A review of a minibinder against a bacterial nucleotidyltransferase domain-containing protein

The binder covered a surface of loops, short stretches of strand and flanking helices on its target, a bacterial nucleotidyltransferase domain-containing protein. Acidic and basic side chains lay there alongside aromatic and aliphatic ones.

Target sequence: MIDLEEQYISQVREILARHVPACEVRMFGSRVRGTARKYSDIDLAIVGDGPLPDRTVAGLKEAFSESDIPYRVDVVDWRTISPEFRKVIEQQGFEVIGLRVSSQVEGKV

Starting binder, 74 residues in three helices: GPSAEERAGDALFDLYQRMKDAYFGAPAPGTETRRERRRRWYAEEAASGFSFSTLFQFLLSLLIRAVRRLRALQ

Backbone model:
Amino acid sequence: MIDLEEQYISQVREILARHVPACEVRMFGSRVRGTARKYSDIDLAIVGDGPLPDRTVAGLKEAFSESDIPYRVDVVDWRTISPEFRKVIEQQGFEVIGLRVSSQVEGKV
Amino acid sequence: GPSAEERAGDALFDLYQRMKDAYFGAPAPGTETRRERRRRWYAEEAASGFSFSTLFQFLLSLLIRAVRRLRALQ
């Protein structure tokens, strides 16, 4: 489903848990669509209750730059991108990669 | 099946993804570590003030409007 090495999936999740523990995070783009190249970006949309503070997004980008993840991580704020962009992400499909993954299994019957 | 708007949006996003890959390039040559390259990517984005996602969103808006106009003529 996600075309990304498991060690890097784990590092992404760890960084997200530290910086946006309350947010659902959606991976989209080539690594979800099966069109990724070796070094394609990791594309993430952060879903908060409202627009994220600029320093939150900057902190995420800084954390990714300090990590061992060999690919650029591109972060957008779901609440502030255009409606058209949200539609593209929804139509292409996304995978939830944040803390909320386990709750989807437990609570949905 | 997907609408004309959905197909156009998907195609533009795929092109945008390929443009980003070309702009930021492959992993660094042997003199720059992966960490140094990542820091350079983020620093260049911050210094330039350029945002690929903002440009993409603007172009997507124009494209979707154009597709809607063409469909209205049919």

Nothing was measured at the bench, and every structure and outcome here is a computed prediction. Each candidate was made from the best design so far, called the parent, and compared with it.

1. The first candidate had tryptophan in place of Phe13, a binder residue on helix 1 that nestled against target Phe28, Gly29, Phe85, Val88 and Gln92. The swap left predicted binding about the same, and the parent stayed. Tryptophan kept most of those neighbours, trading Val88 for Asp43, which suggested room for a larger ring but no reward for it.

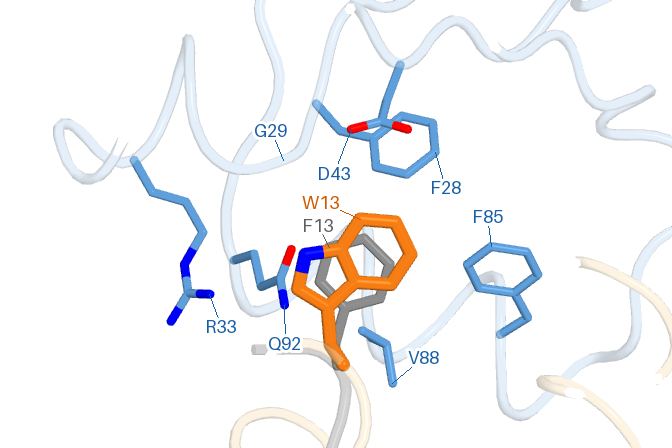
Tryptophan (orange) in place of binder Phe13 (gray), with target residues in blue, including Phe28, Phe85 and Val88. Here and below, any dashes link polar atoms that lie close in one sampled model; only those that persist from model to model count as bonds in the text.

2. Alanine in place of Phe13 was paired with methionine in place of Leu60, which lay on helix 3 against target Glu84, Phe85 and Val88. Predicted binding fell sharply, and the pair was dropped. The binder could not be placed reliably. Losing the ring from a hydrophobic patch was a plausible cause, though neither swap was tested alone.

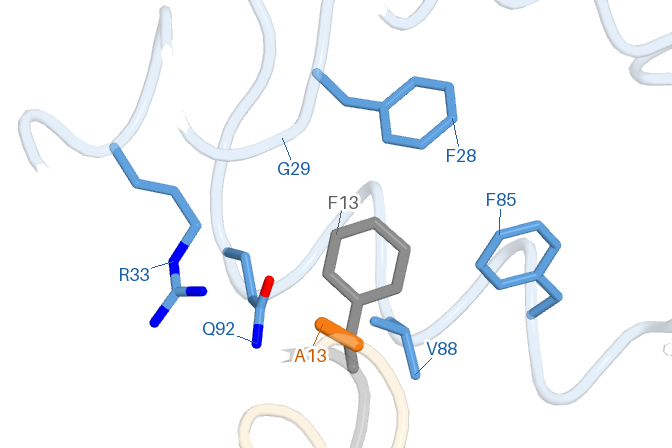
Alanine in place of binder Phe13, shown with target Phe28, Gly29, Phe85 and Val88.

3. This candidate had isoleucine in place of Gly9, which grazed target Val88 from helix 1, and tyrosine in place of Trp41, which leaned on target Arg72 from helix 2. It was predicted to bind about as tightly as the parent and was not kept. Isoleucine still only brushed Val88, and tyrosine still met Arg72, so either ring appeared to serve there.

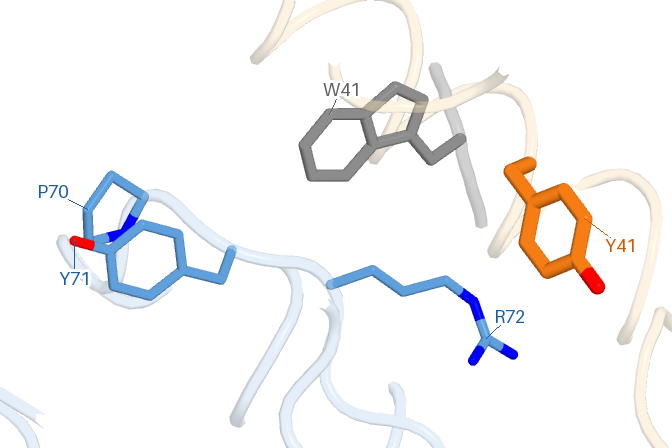
Tyrosine in place of binder Trp41, with target Pro70, Tyr71 and Arg72.

4. Tryptophan was tried in place of Glu45 on helix 2, which formed a salt bridge with target Arg72 while lying near the like-charged Asp74. By the model's reckoning, this was a far weaker binder, and the parent stood. No dependable arrangement emerged. The bulky, neutral ring could not preserve the salt bridge and may also have crowded the interface.

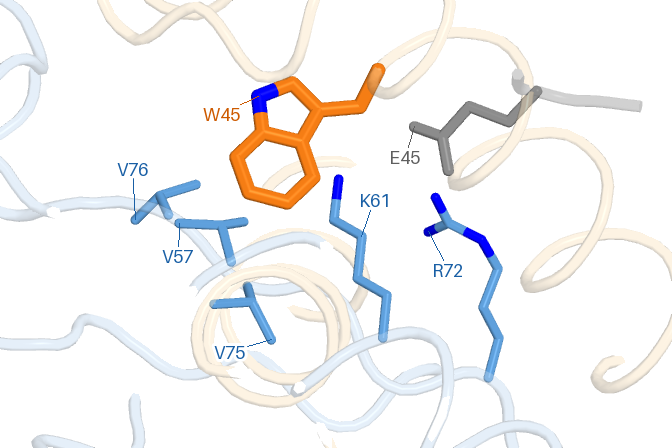
Tryptophan in place of binder Glu45, overlaid on the parent's pose, with target Lys61 and Arg72.

5. Next came tryptophan in place of Tyr42, a helix 2 residue that rested against target Ser65 and Arg72 and hydrogen-bonded to the backbone of Val73. The candidate underperformed the parent in the prediction and was set aside. Its placement was uncertain, but tryptophan probably could not reproduce tyrosine's hydrogen-bond geometry.

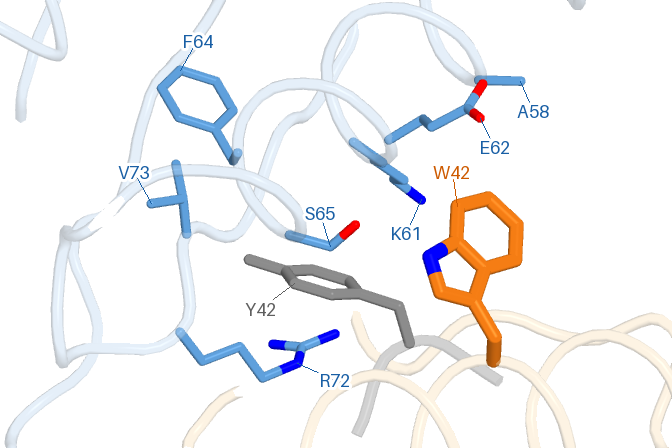
Tryptophan in place of binder Tyr42, overlaid on the parent's pose, with target Ser65, Arg72 and Val73.

6. Aspartate in place of Glu6, which touched target Gln91 from helix 1, accompanied lysine in place of Arg35, which paired with target Asp68 from helix 2. Together they rendered the binder more potent in the model, and both were carried forward. Asp6 added a salt bridge to target Lys87 and a backbone hydrogen bond with Gln91, while Lys35 held on to Asp68. The new charge pair may have helped, but the credit could not be divided.

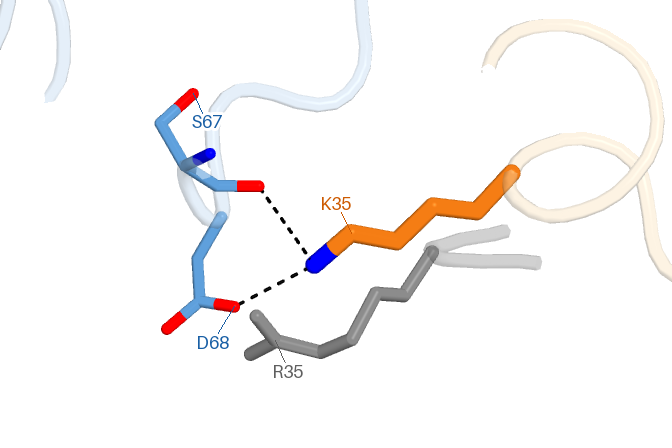
Lysine in place of binder Arg35, with the earlier binder overlaid on the candidate's pose, beside target Ser67 and Asp68.

7. Tryptophan went in place of Phe24, which sat against target Arg72 from helix 1. Predicted binding went up, and this candidate became the parent. Trp24 kept that contact and hydrogen-bonded to target Asp41. The likely advantage was its ring NH, a donor that phenylalanine lacks.

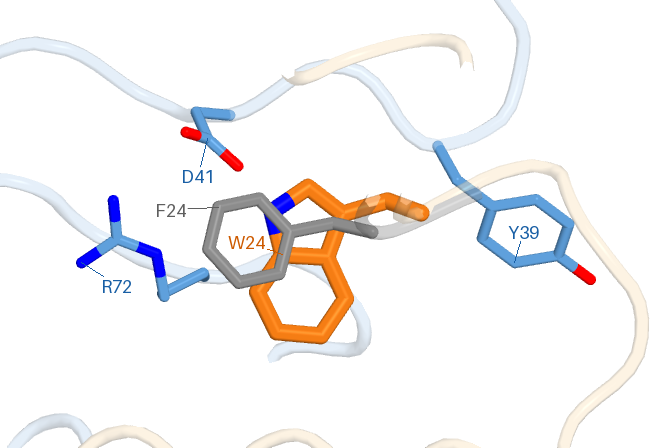
Tryptophan in place of binder Phe24, with target Tyr39, Asp41 and Arg72.

8. Leucine was tried in place of Gln17 on helix 1, which hydrogen-bonded to target Asp43 and the backbone of Ser30. The variant was predicted to bind less tightly than the parent and was dropped. Leucine merely touched target Gly29, presumably leaving those polar groups without a partner.

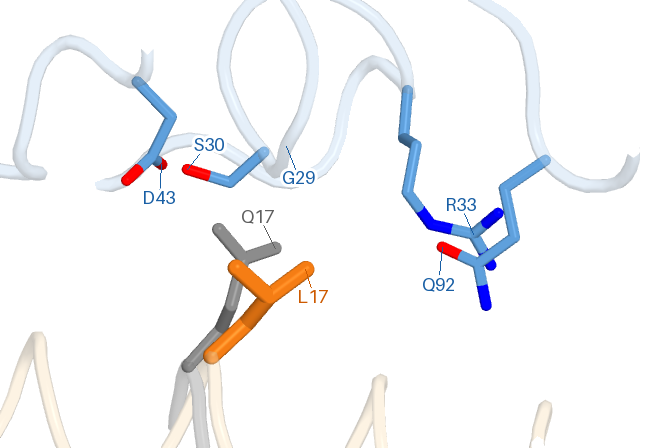
Leucine in place of binder Gln17, with target Gly29, Ser30 and Asp43.

9. This candidate carried proline in place of Ser61, a helix 3 residue with no lasting target contact. The model judged it a far weaker binder, and the parent stayed. Pro61 did reach target Glu84, but binder Arg34 and Arg38 lost contacts. Proline lacks the backbone NH that a helix relies on, so it may have distorted the fold.

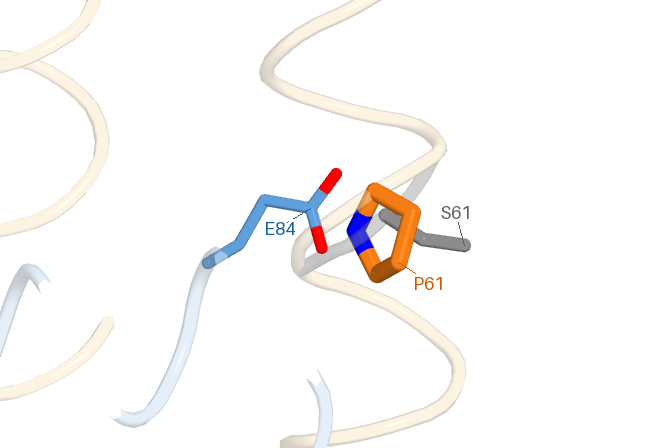
Proline in place of binder Ser61, with target Glu84.

10. Phenylalanine in place of Arg38 came with arginine in place of Ile64. On helix 2, Arg38 had lain along target Pro70, Tyr71 and Arg72 and hydrogen-bonded to the Pro70 backbone; on helix 3, Ile64 had touched target Glu84. The binder bearing both fell far short of the parent in the prediction and was discarded. It found no reliable position. The loss of arginine's hydrogen bond was one possible cause, but either swap could have been responsible.

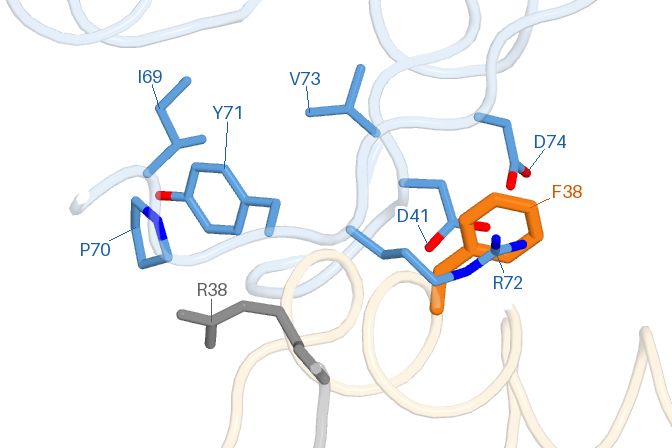
Phenylalanine in place of binder Arg38, overlaid on the parent's pose, with target Pro70, Tyr71 and Arg72.

11. Asparagine went in place of Asp21, a helix 1 residue that touched target Arg37 and hydrogen-bonded to Ser40. The swap strengthened predicted binding and was kept. Asn21 had the same partners, so the contacts did not explain the gain. Removing a negative charge near target Asp41 may have eased repulsion.

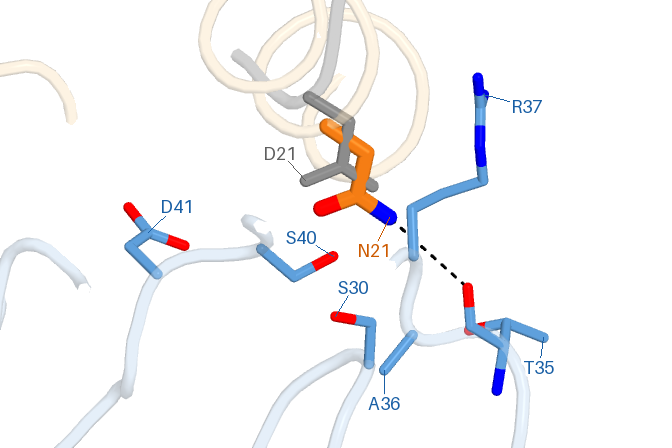
Asparagine in place of binder Asp21, with target Arg37, Ser40 and Asp41.

12. Methionine was tried in place of Arg39, which only skimmed target Ser65 and Glu66 from helix 2. Computed binding dropped steeply, and the parent stood. Met39 made no consistent contact, and binder Arg38 came away from target Tyr71 and Arg72. A positive charge near Glu66 perhaps mattered more than the faint contact implied.

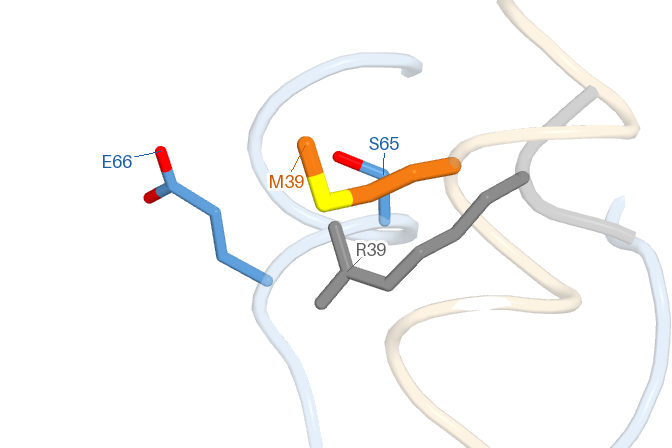
Methionine in place of binder Arg39, with target Ser65 and Glu66.

13. Phenylalanine went in place of Tyr42, which in this parent lay against target Phe64, Ser65 and Arg72 and still bonded to the Val73 backbone. The variant was expected to bind far less tightly and was not kept. Its binding position was unresolved. Since only the hydroxyl had been removed, its hydrogen bond seemed important.

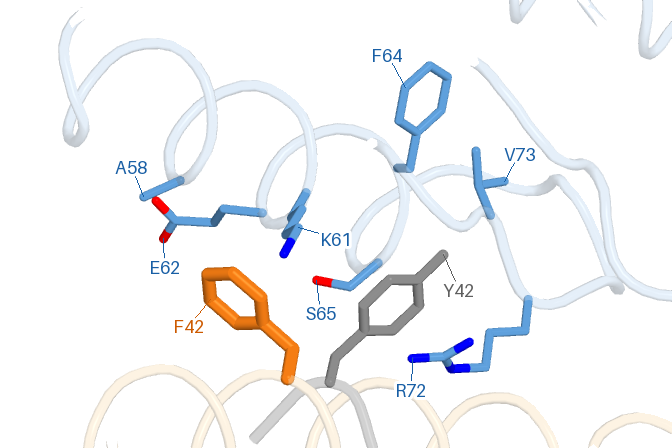
Phenylalanine in place of binder Tyr42, with target Phe64, Ser65, Arg72 and Val73.

14. Tyrosine in place of Phe13, on the patch around target Phe28 and Phe85, was combined with aspartate in place of Arg34, which rested on target Tyr39 from helix 2. By the model's estimate this was a much weaker binder, and neither swap was retained. Tyr13 kept its neighbours except target Gly29, Asp34 lost Tyr39, and binder Gln17 lost its hydrogen bonds. A poorly accommodated hydroxyl, the charge reversal or both could have done the harm.

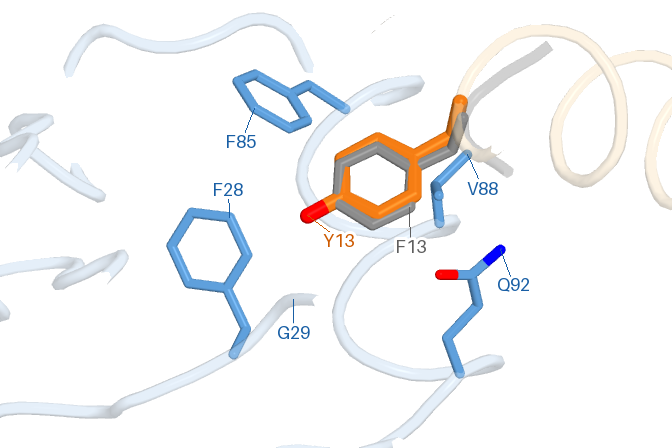
Tyrosine in place of binder Phe13, with target Phe28, Gly29, Phe85, Val88 and Gln92.

15. Glutamate was put in place of Tyr42, the binder's partner for target Phe64, Ser65, Arg72 and Val73. The candidate trailed the parent by a wide predicted margin and was dropped. Glu42 only hydrogen-bonded to Ser65, apparently a poor substitute for the ring's packing and the bond to the target backbone.

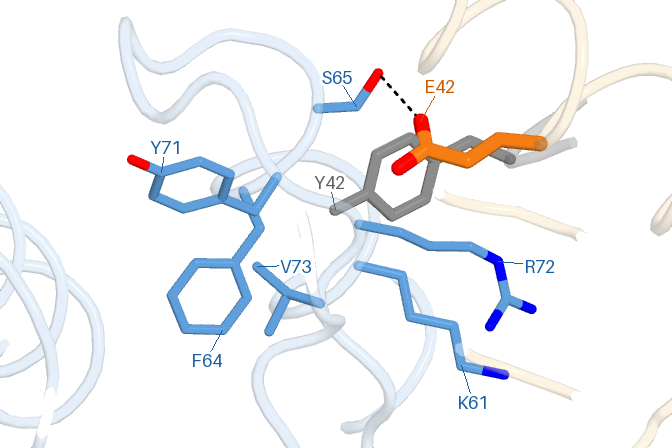
Glutamate in place of binder Tyr42, with target Phe64, Ser65, Arg72 and Val73.

16. Proline in place of Ala28, a loop residue with no regular target contact, came with lysine in place of Arg39, which lightly touched target Ser65 and Glu66. The pair rendered the binder far more potent in the prediction, and both were adopted. Lys39 formed a salt bridge with Glu66, while Pro28 gained no stable contact. Elsewhere, binder Arg68 paired with target Glu84, and binder Lys20 parted from target Asp74. Better charge pairing, a stiffer loop or both may have contributed.

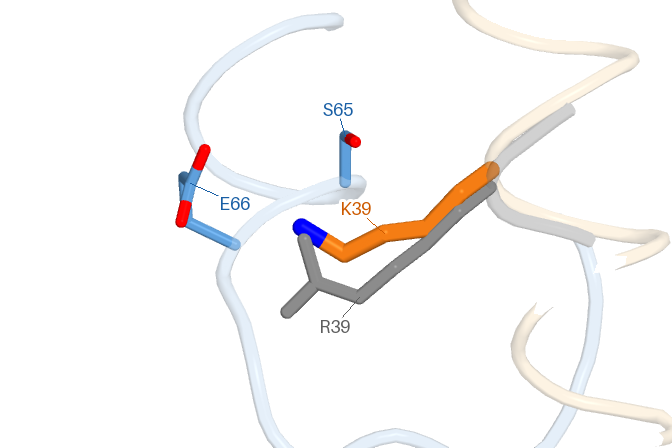
Lysine in place of binder Arg39, with target Ser65 and Glu66.

17. Glutamate in place of Tyr42 was tried on the new parent, where tyrosine still engaged target Phe64, Ser65, Arg72 and Val73. Predicted binding went far down, and the parent stayed. Glu42 touched and hydrogen-bonded to Ser65 alone, suggesting that gains elsewhere had not made tyrosine dispensable.

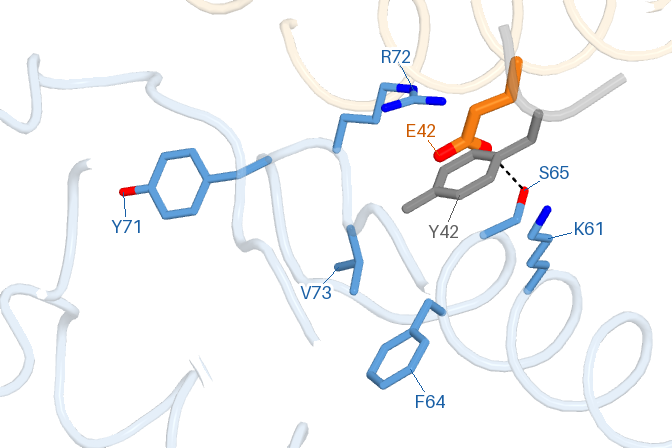
Glutamate in place of binder Tyr42, shown among target Lys61, Phe64, Ser65, Arg72 and Val73.

The best design was candidate 16, which had a confidently modelled interface and was predicted to bind far better than the start. It carried aspartate in place of Glu6, asparagine in place of Asp21, tryptophan in place of Phe24, proline in place of Ala28, and lysine in place of both Arg35 and Arg39.

Final sequence: GPSAEDRAGDALFDLYQRMKNAYWGAPPPGTETRKERRKRWYAEEAASGFSFSTLFQFLLSLLIRAVRRLRALQ

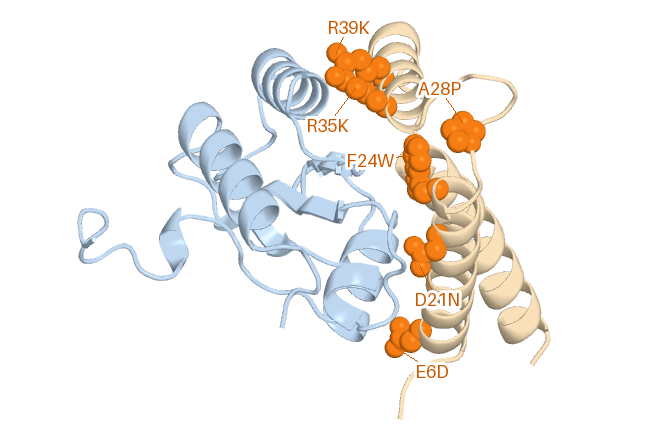
The final complex, with the target pale blue, the binder pale orange and side chains that differ from the start as orange spheres.

On helix 1, the predictions favored phenylalanine, or equally tryptophan, at binder position 13 against the patch around target Phe28 and Phe85. Near target Ser40, Asp41 and Asp43 they favored neutral hydrogen-bond donors: binder Gln17, Asn21 and Trp24. On helix 2 they favored tyrosine at position 42 over every alternative tried, probably for both its ring and its hydroxyl.

Around these positions, the favored design matched charges: binder Glu45 with target Lys61 and Arg72, binder Lys39 with target Glu66, and binder Asp6 with target Lys87. Lys39 was supported only together with Pro28, and Asp6 only together with Lys35. The predictions argued against proline within helix 3, and against hydrophobic replacements for the polar or charged side chains at binder positions 17, 39 and 45.